# Reading the interface between a minibinder and a HicB-like antitoxin

The target is a protein from Desulfovibrionaceae that contains a HicB-like antitoxin domain, and the sequence shown may cover only part of it. Its binding site combines strands, neighbouring helices and a loop.

Target sequence: MYFPAAVFMEQGKAVGVSLPDIPGCNTAGESLEEALANVQEAVELALDDASERPVPSDFAAHAGSPEYAGAVWALVNVDLGFLDARTVRVNITLPAGTLEEIDRAASGRGLSRSAFLVQAARREMVRA

Starting minibinder, 64 residues: SVKLKYKGGYLIVEYGNTILYIDDADVAIRVLRRLINISPDLIRKVREAFADGKDREIEFKESN

Structure prediction before any mutation:
């Protein structure tokens, strides 16, 4: 997924990179190549405890801002797959009798409630 | 590898996982010097693209 990145390349200085759509995502390198190579790790660190998935914006929306003055704009390919692998806590409401049936079925298969629900949902999602 | 095209007022530079959008010829040349061994022929092609504003692919060989 491509995100806009502000790249700061002043002569004789380290290269800086900031991603406006990912709060706190800033990185740098001694070369442009190094700074860009550091972006994926910086994204993963910035989103370590995120509750929502970031959405990329158009860099034109940021180009006029004083905080990005002098930046060269880039689109950087960012892998957000690590967000899909983490566990999140959710609250749901179920009929009491149905929940008892779910728990009984889960227990009978040696599964937690959560594990049973994930497996059942995955099976249903692949049905034609 | 680096791929170059000019479109819509931007030099578009594809570099690894990144696409740079550069709207000024002098900035573009400075950036390319950090990425590759830029040749006088490439500099000329970049300046011509910004001067006439016509969309094009920019082919080049890296300078030694």
């Amino acid at each position: 997924m491509y995100f806009p990145a502000a790249v700061f390349m002043e002569q004789g200085k380290a290269v800086g990179v900031s991603l406006p759509d990912i709060p706190g995502c800033n990185t740098a390198g001694e070369s442009l190549e190094e700074a860009l190579a550091n972006v994926q790790e910086a994204v993963e660190l910035a989103l370590d405890d995120a509750s929502e998935r970031p959405v990329p914006s158009d860099f034109a929306a940021h180009a006029g801002s004083p905080e990005y003055a002098g930046a060269v704009w880039a689109l950087v390919n960012v892998d957000l797959g690590f967000l899909d692998a983490r566990t999140v806590r959710v609250n749901i409401t179920l009929p009491a009798g149905t929940l008892e049936e779910i728990d009984r079925a889960a227990s009978g298969r040696g599964l937690s409630r959560s594990a049973f629900l994930v497996q059942a949902a995955r099976r249903e999602m692949v049905r034609a | 590898s680096v791929k170059l095209k000019y479109k819509g007022g931007y030099l578009i530079v594809e570099y690894g996982n990144t696409i740079l959008y550069i709207d000024d010829a002098d900035v573009a040349i400075r950036v390319l010097r950090r990425l590759i061994n830029i040749s006088p022929d490439l500099i000329r092609k970049v300046r011509e693209a910004f001067a006439d504003g016509k969309d094009r692919e920019i082919e080049f060989k890296e300078s030694n």

All structures and binding effects described here are computed, not measured.

In the starting model, the binder's third strand pairs with the target strand carrying W73 and L75, while its first helix rests against target M9 and L32. Each round makes one or more replacements in the baseline, meaning the best binder so far, and is judged against it.

## The pairing strand and the helix beside it

Round 1. Is binding lost with I19L?

Prediction: No, it is preserved. Binder I19, in the third strand, makes a backbone hydrogen bond with target L75, and leucine keeps it. A bond between backbones needs no particular side chain, which may explain the tolerance. The baseline keeps I19.

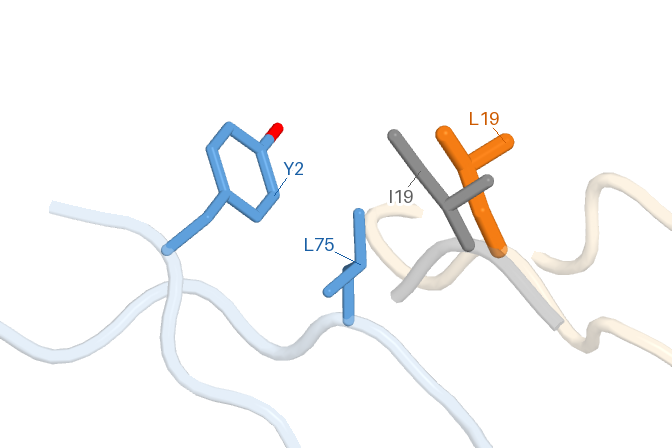
I19L beside target Y2 and L75, with the old side chain in gray, the new one in orange and target residues in blue. Each close-up shows one of several predicted models, with close polar atoms joined by dashes; only those that persist from model to model count as bonds in the text.

Round 2. What would you expect from I19V together with V27A?

Prediction: Expect roughly unchanged binding. V19 only grazes target W73, A74 and L75, without the backbone bond, and position 27 in the first helix loses its faint contact with target V72. New contacts may compensate: binder L20 meets target L32, binder V31 meets target V72, and binder R34 bonds to the backbone of target K13. The baseline stays.

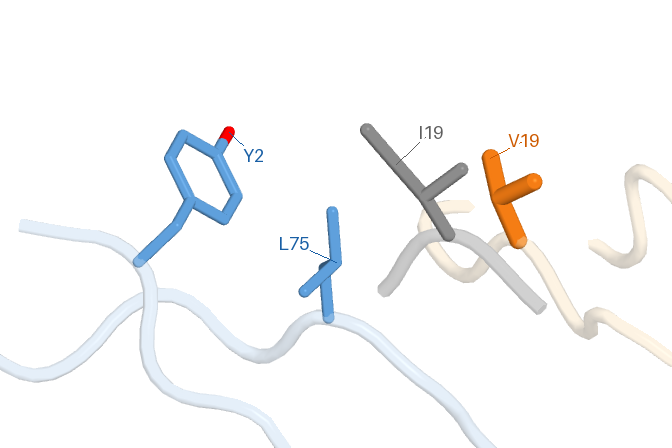
I19V with target Y2 and L75.

Round 3. Should you worry about combining I22W and L35R?

Prediction: Yes, binding is predicted to worsen greatly. Binder I22, in the third strand, lies against target V72, and L35, in the first helix, against target L32. The variant cannot be placed reliably on the target. Added bulk or a charge in these nonpolar spots could be responsible, and neither replacement is kept.

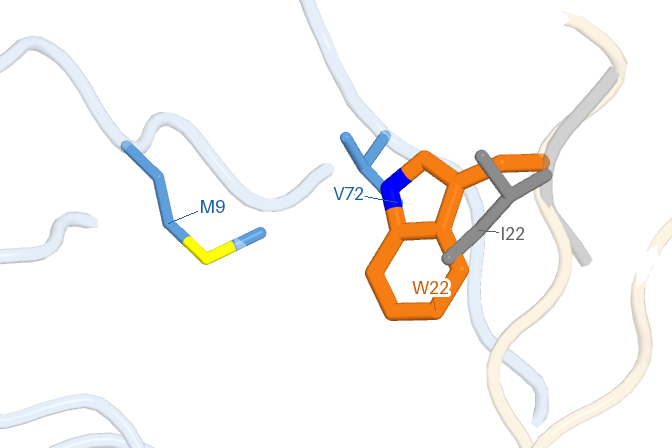
I22W, overlaid on the baseline's pose, with target M9 and V72.

Round 4. Is V27Y predicted to strengthen or weaken binding?

Prediction: It is predicted to weaken it. Binder V27 only brushes target V72, and the tyrosine variant has no dependable bound model. Since alanine is tolerated alongside I19V, this position may have room for small side chains but not an aromatic ring. V27 stays.

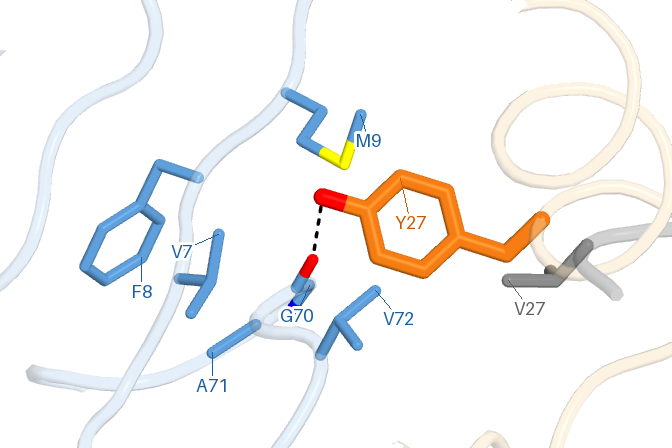
V27Y with target V7, F8, M9 and V72.

Round 5. Does R34F sacrifice binding strength?

Prediction: Yes, modelled strength falls. Binder R34, in the first helix, leans on target M9, whereas the variant's placement is uncertain. Arginine offers a flexible stem for packing and a charged tip suited to water, a combination that a rigid, nonpolar ring probably cannot replace here. R34 stays.

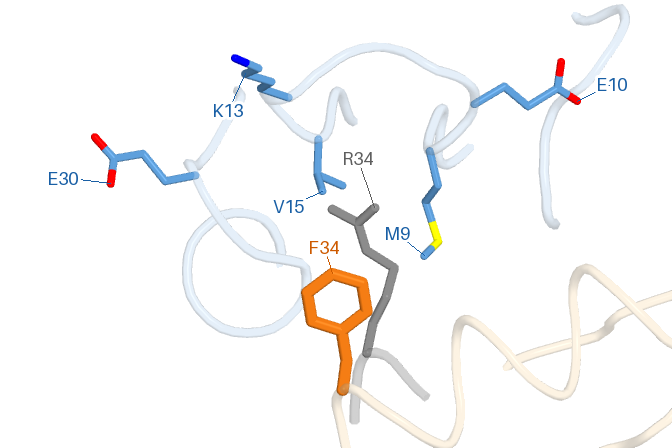
R34F with target M9, E10, K13, V15 and E30.

## The loop before the strand, and the surrounding positions

Round 6. Is G16K likely to strengthen binding?

Prediction: Yes, likely. Binder G16, in the loop leading into the third strand, has no lasting contact with the target. Lysine reaches the negatively charged target E33 and forms a salt bridge, a plausible source of the gain. G16K joins the baseline.

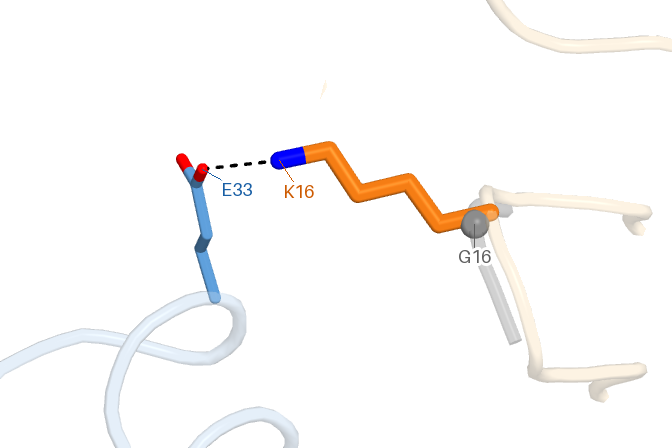
G16K with target E33.

Round 7. Is binding lost with P40E?

Prediction: Yes, computed binding declines. Position 40 lies in the binder's second helix, where neither proline nor glutamate holds a contact with the target. The contacts do not explain this result, though an effect on the binder's own shape or charge is possible. P40 stays.

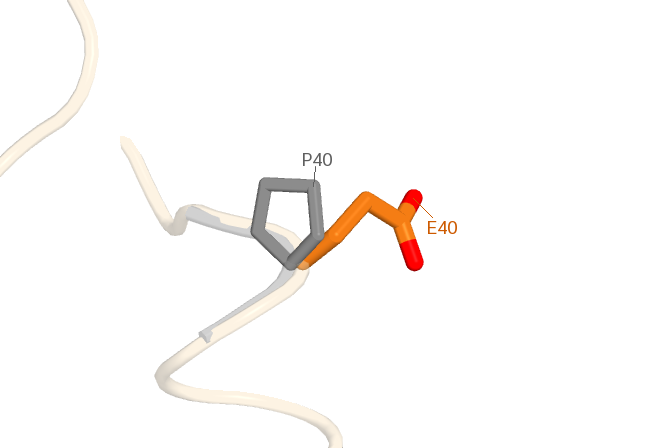
P40E, with no target residue near enough to draw.

Round 8. What would you expect if N17K and L35I were applied together?

Prediction: Expect weaker binding, likely. Binder N17, in the loop, shares a backbone hydrogen bond with target N77, while lysine only skims that region. I35 still meets target L32, and binder Y15 and K16 gain packing against target L32 and E33, respectively. The lost bond is a reasonable suspect, but the replacements are not tested separately. Both are dropped.

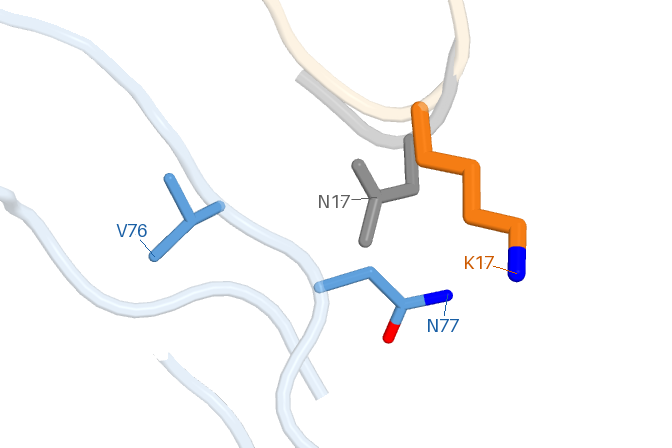
N17K with target V76 and N77.

Round 9. Should you worry about I22V?

Prediction: No, it should enhance binding. In this baseline, binder I22 makes only glancing contact with target V72, as does valine. Elsewhere, binder R34 gains contact with target L32, and binder Y10 leaves target F59. The smaller side chain may let the binder settle differently, although the local contacts offer no clear reason. I22V is carried forward.

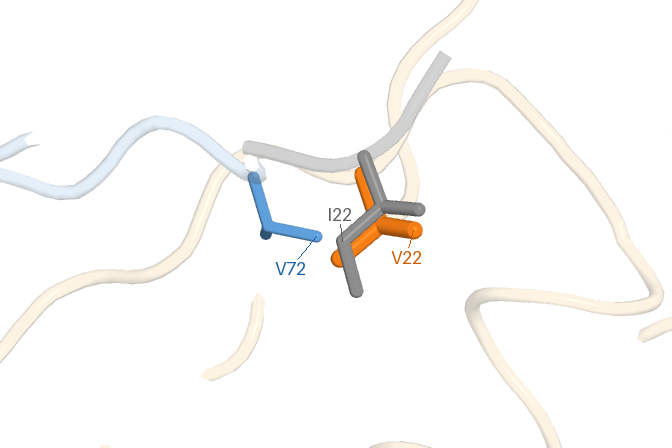
I22V with target V72.

Round 10. Is the variant with R30S and S63A predicted to bind more strongly or more weakly?

Prediction: More strongly. Binder R30, in the first helix, grazes target M9, and serine gives up even that. Position 63, near the binder's end, has no persistent target contact before or after. No new contact accounts for the gain, and neither replacement can be credited alone. Both enter the baseline.

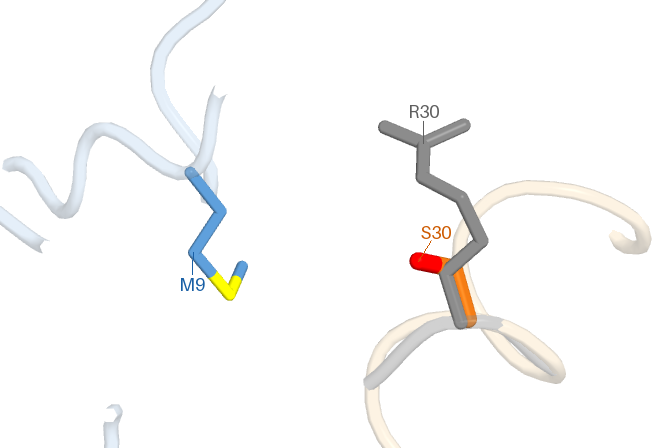
R30S with target M9.

## The nonpolar centre of the interface

Round 11. Does L20F sacrifice binding strength?

Prediction: No, modelled strength is preserved. Binder L20, in the third strand, sits against target A74. Phenylalanine keeps that contact and also reaches target L32 and L36. The ring appears to fit this nonpolar patch, yet touching more of the target brings no clear benefit. The baseline keeps L20.

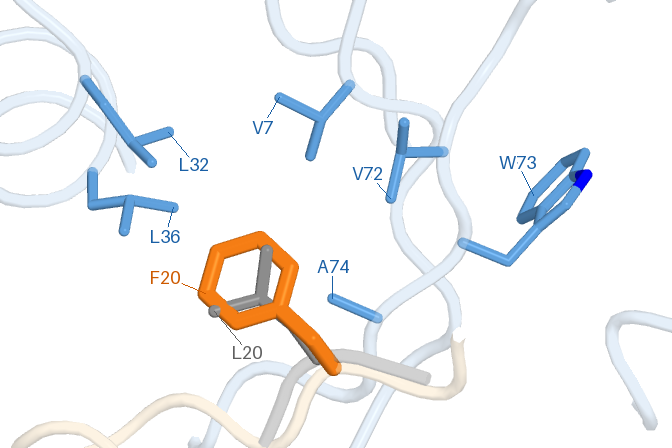
L20F with target L32, L36, V72 and A74.

Round 12. Is T18Y with V31I likely to strengthen binding?

Prediction: No, it probably weakens it greatly. Position 18, in the third strand, keeps target L36 and adds V76, while position 31, in the first helix, keeps target M9 and adds V72. The salt bridge from binder K16 to target E33, which comes and goes between models, reappears.

However, binder Y15 loses target L36, binder R34 loses target L32, and binder N17 loses a hydrogen bond to the backbone of target N77. The added bulk may push these neighbours out of place. Neither replacement is kept.

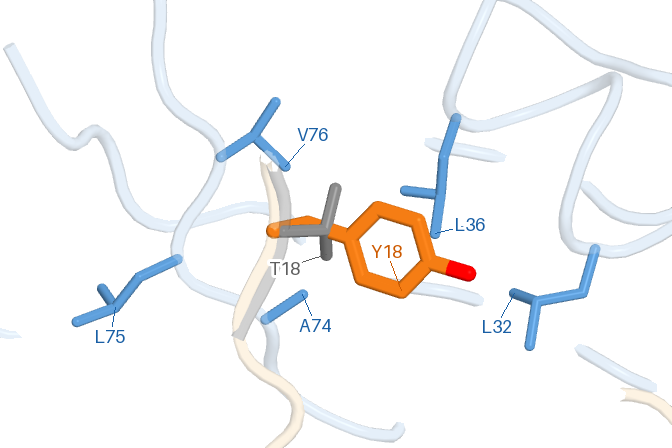
T18Y with target L32, L36, A74, L75 and V76.

Round 13. Is binding lost with L20F and Y21R together?

Prediction: Yes, computed binding declines. F20 again reaches target L32, L36 and A74. Binder Y21, in the third strand, rests on target F59 and L75, and arginine loses both while keeping the backbone bond to target W73. New contacts from binder V27 to target V72 and from binder R34 to the backbone of target M9 do not make up for it. Because L20F alone is neutral, Y21R is the likely cause. The baseline stays.

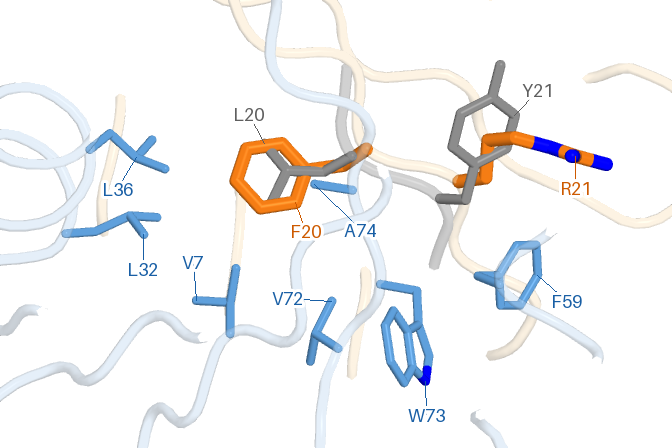
L20F and Y21R with target L32, L36, F59, W73 and A74.

Round 14. What would you expect from L35H?

Prediction: Expect much weaker binding. Binder L35 lies against target L32, but histidine meets target M9 instead, and the whole binder shifts. Binder Y15 loses its hold on target E33 and L36, although binder K16 and L20 pick up contacts. A polar ring seems a poor substitute for leucine against this nonpolar surface. L35 stays.

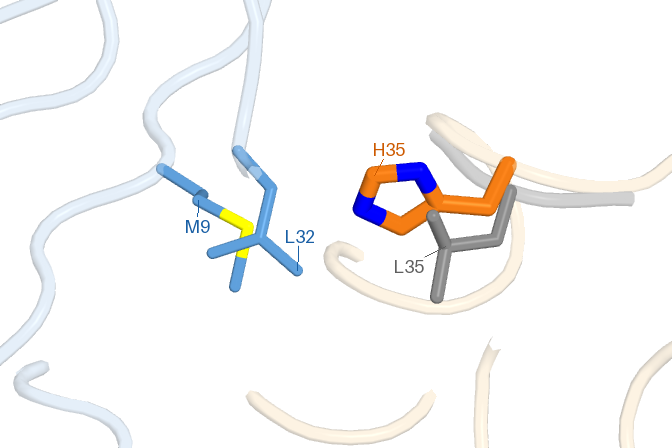
L35H with target M9 and L32, the baseline binder overlaid on the variant's pose.

Round 15. Should you worry about T18W?

Prediction: Yes, binding is predicted to worsen sharply. Binder T18 sits against target L36, and tryptophan spreads across target E33, L36, A37 and V76. The binder's K16 salt bridge returns, but its Y15 loses target L36 and its N17 loses its hydrogen bonds to target N77. The resemblance to round 12 suggests that a large ring at position 18 crowds out its neighbours. T18 stays.

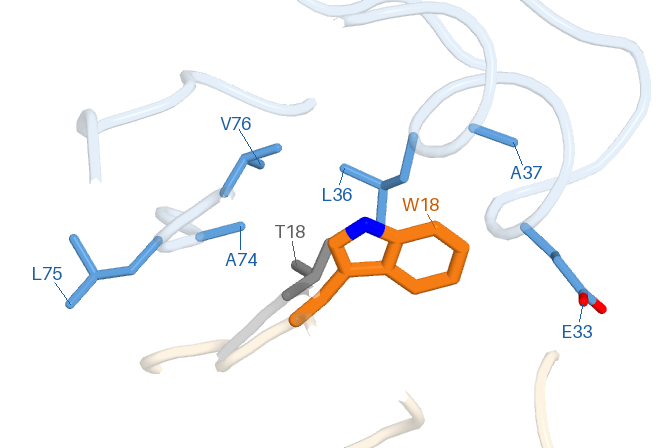
T18W with target E33, L36, A37 and V76.

Round 16. Is Y21K predicted to strengthen or weaken binding?

Prediction: It is predicted to weaken it. Lysine keeps the backbone bond to target W73 and still touches target F59, but loses target L75. As with arginine, a flexible, charged chain probably covers this nonpolar patch less well than the flat tyrosine ring. Y21 stays.

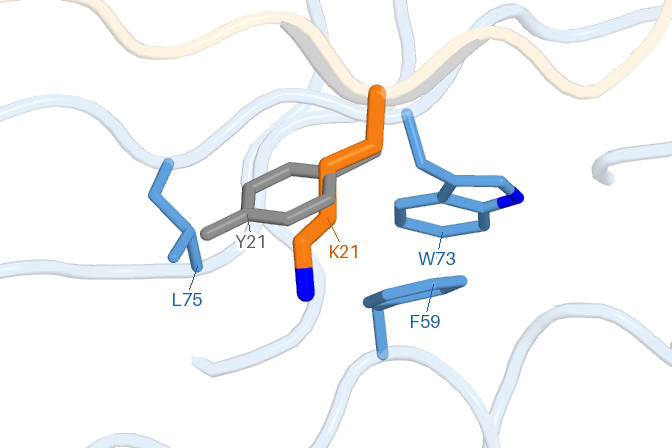
Y21K with target F59, W73 and L75.

Round 17. Does pairing Y21V with V31W sacrifice binding strength?

Prediction: Yes, a great deal of modelled strength is lost. In the baseline, binder Y21 covers target F59 and L75, and binder V31 meets target M9. The variant yields no trustworthy bound arrangement. Valine may be too short at one position or tryptophan too large at the other, but their effects cannot be separated. Both are dropped.

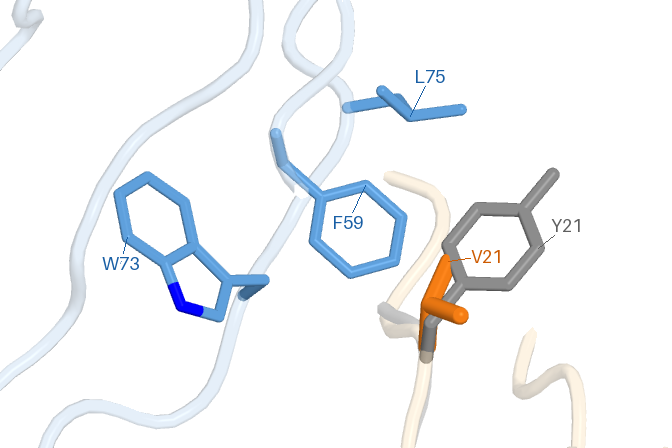
Y21V with target F59, W73 and L75.

## Where the helix meets the target loop

Round 18. Is V27I with R34T likely to strengthen binding?

Prediction: No, it probably weakens it. Like valine, binder I27 just brushes target V72. Binder R34 spans target M9 and L32, whereas threonine makes only faint contact with target L32 and E33. Lost reach at position 34 is a plausible reason, though V27I may contribute. The baseline stays.

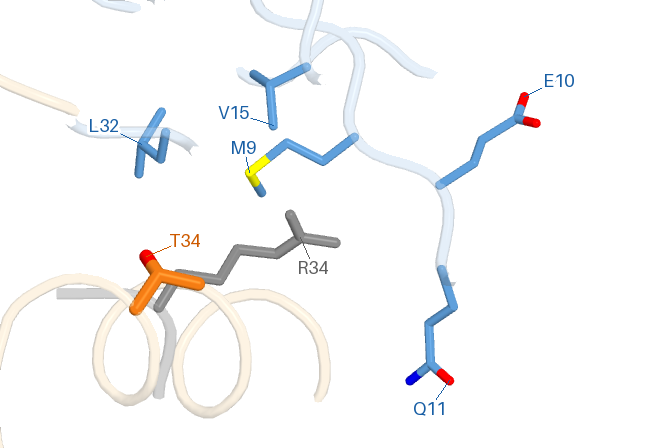
R34T with target M9, E10, Q11, V15 and L32.

Round 19. Is binding lost with N17D and R34E?

Prediction: Yes, computed binding declines. Binder D17 touches target N77 and keeps the bond between their backbones, but aspartate cannot donate asparagine's side-chain hydrogen bond. Binder E34 still meets target M9 and L32 and adds a bond to the L32 backbone. Meanwhile, binder Y15 loses target L36 and binder I19 loses target Y2. These losses may matter, as may the added negative charge near target E10 and E33. Neither replacement is kept.

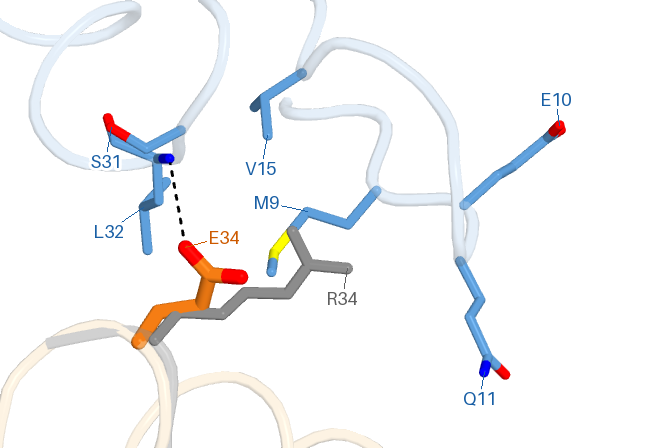
R34E with target M9, E10, Q11, S31 and L32.

## What the target wants from a binder

The best design overall is the baseline from round 10, carrying G16K, I22V, R30S and S63A. It is predicted to bind far better than the starting design, and its interface is modelled with confidence.

Final sequence: SVKLKYKGGYLIVEYKNTILYVDDADVAISVLRRLINISPDLIRKVREAFADGKDREIEFKEAN

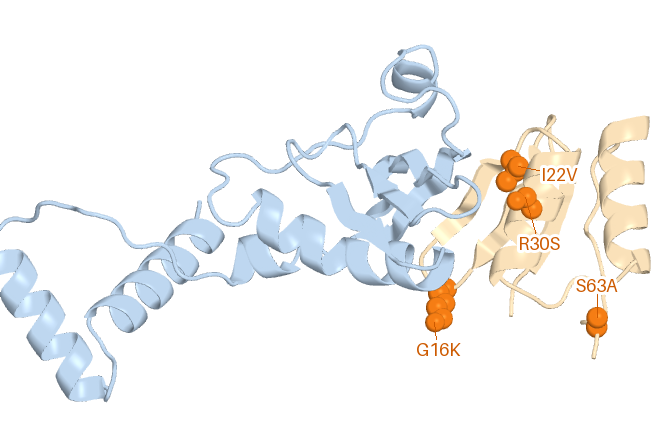
The final complex, with the target in pale blue, the binder in pale orange and side chains that differ from the start as orange spheres.

The predictions favor a binder whose backbone at N17, I19 and Y21 pairs with target N77, L75 and W73. Along this stretch, they favor asparagine at 17 for its extra hydrogen bond, compact threonine at 18, and tyrosine at 21 over target F59 and L75. Positions 19 and 20 tolerate the nonpolar alternatives tried, and valine is preferred to isoleucine at 22.

Nearby, they favor keeping binder Y15 against target E33 and L36, and lysine at 16, although its salt bridge is not a steady feature of the final model. On the binder's helix, they favor modest nonpolar side chains, V31 against target M9 and L35 against target L32, with the long R34 spanning both.

They argue against large rings at binder positions 18 and 27, charged chains at 21, polar residues at 35, phenylalanine at 34 and glutamate at 40. Above all, they argue against adding bulk that gains contacts at the expense of those its neighbours already make.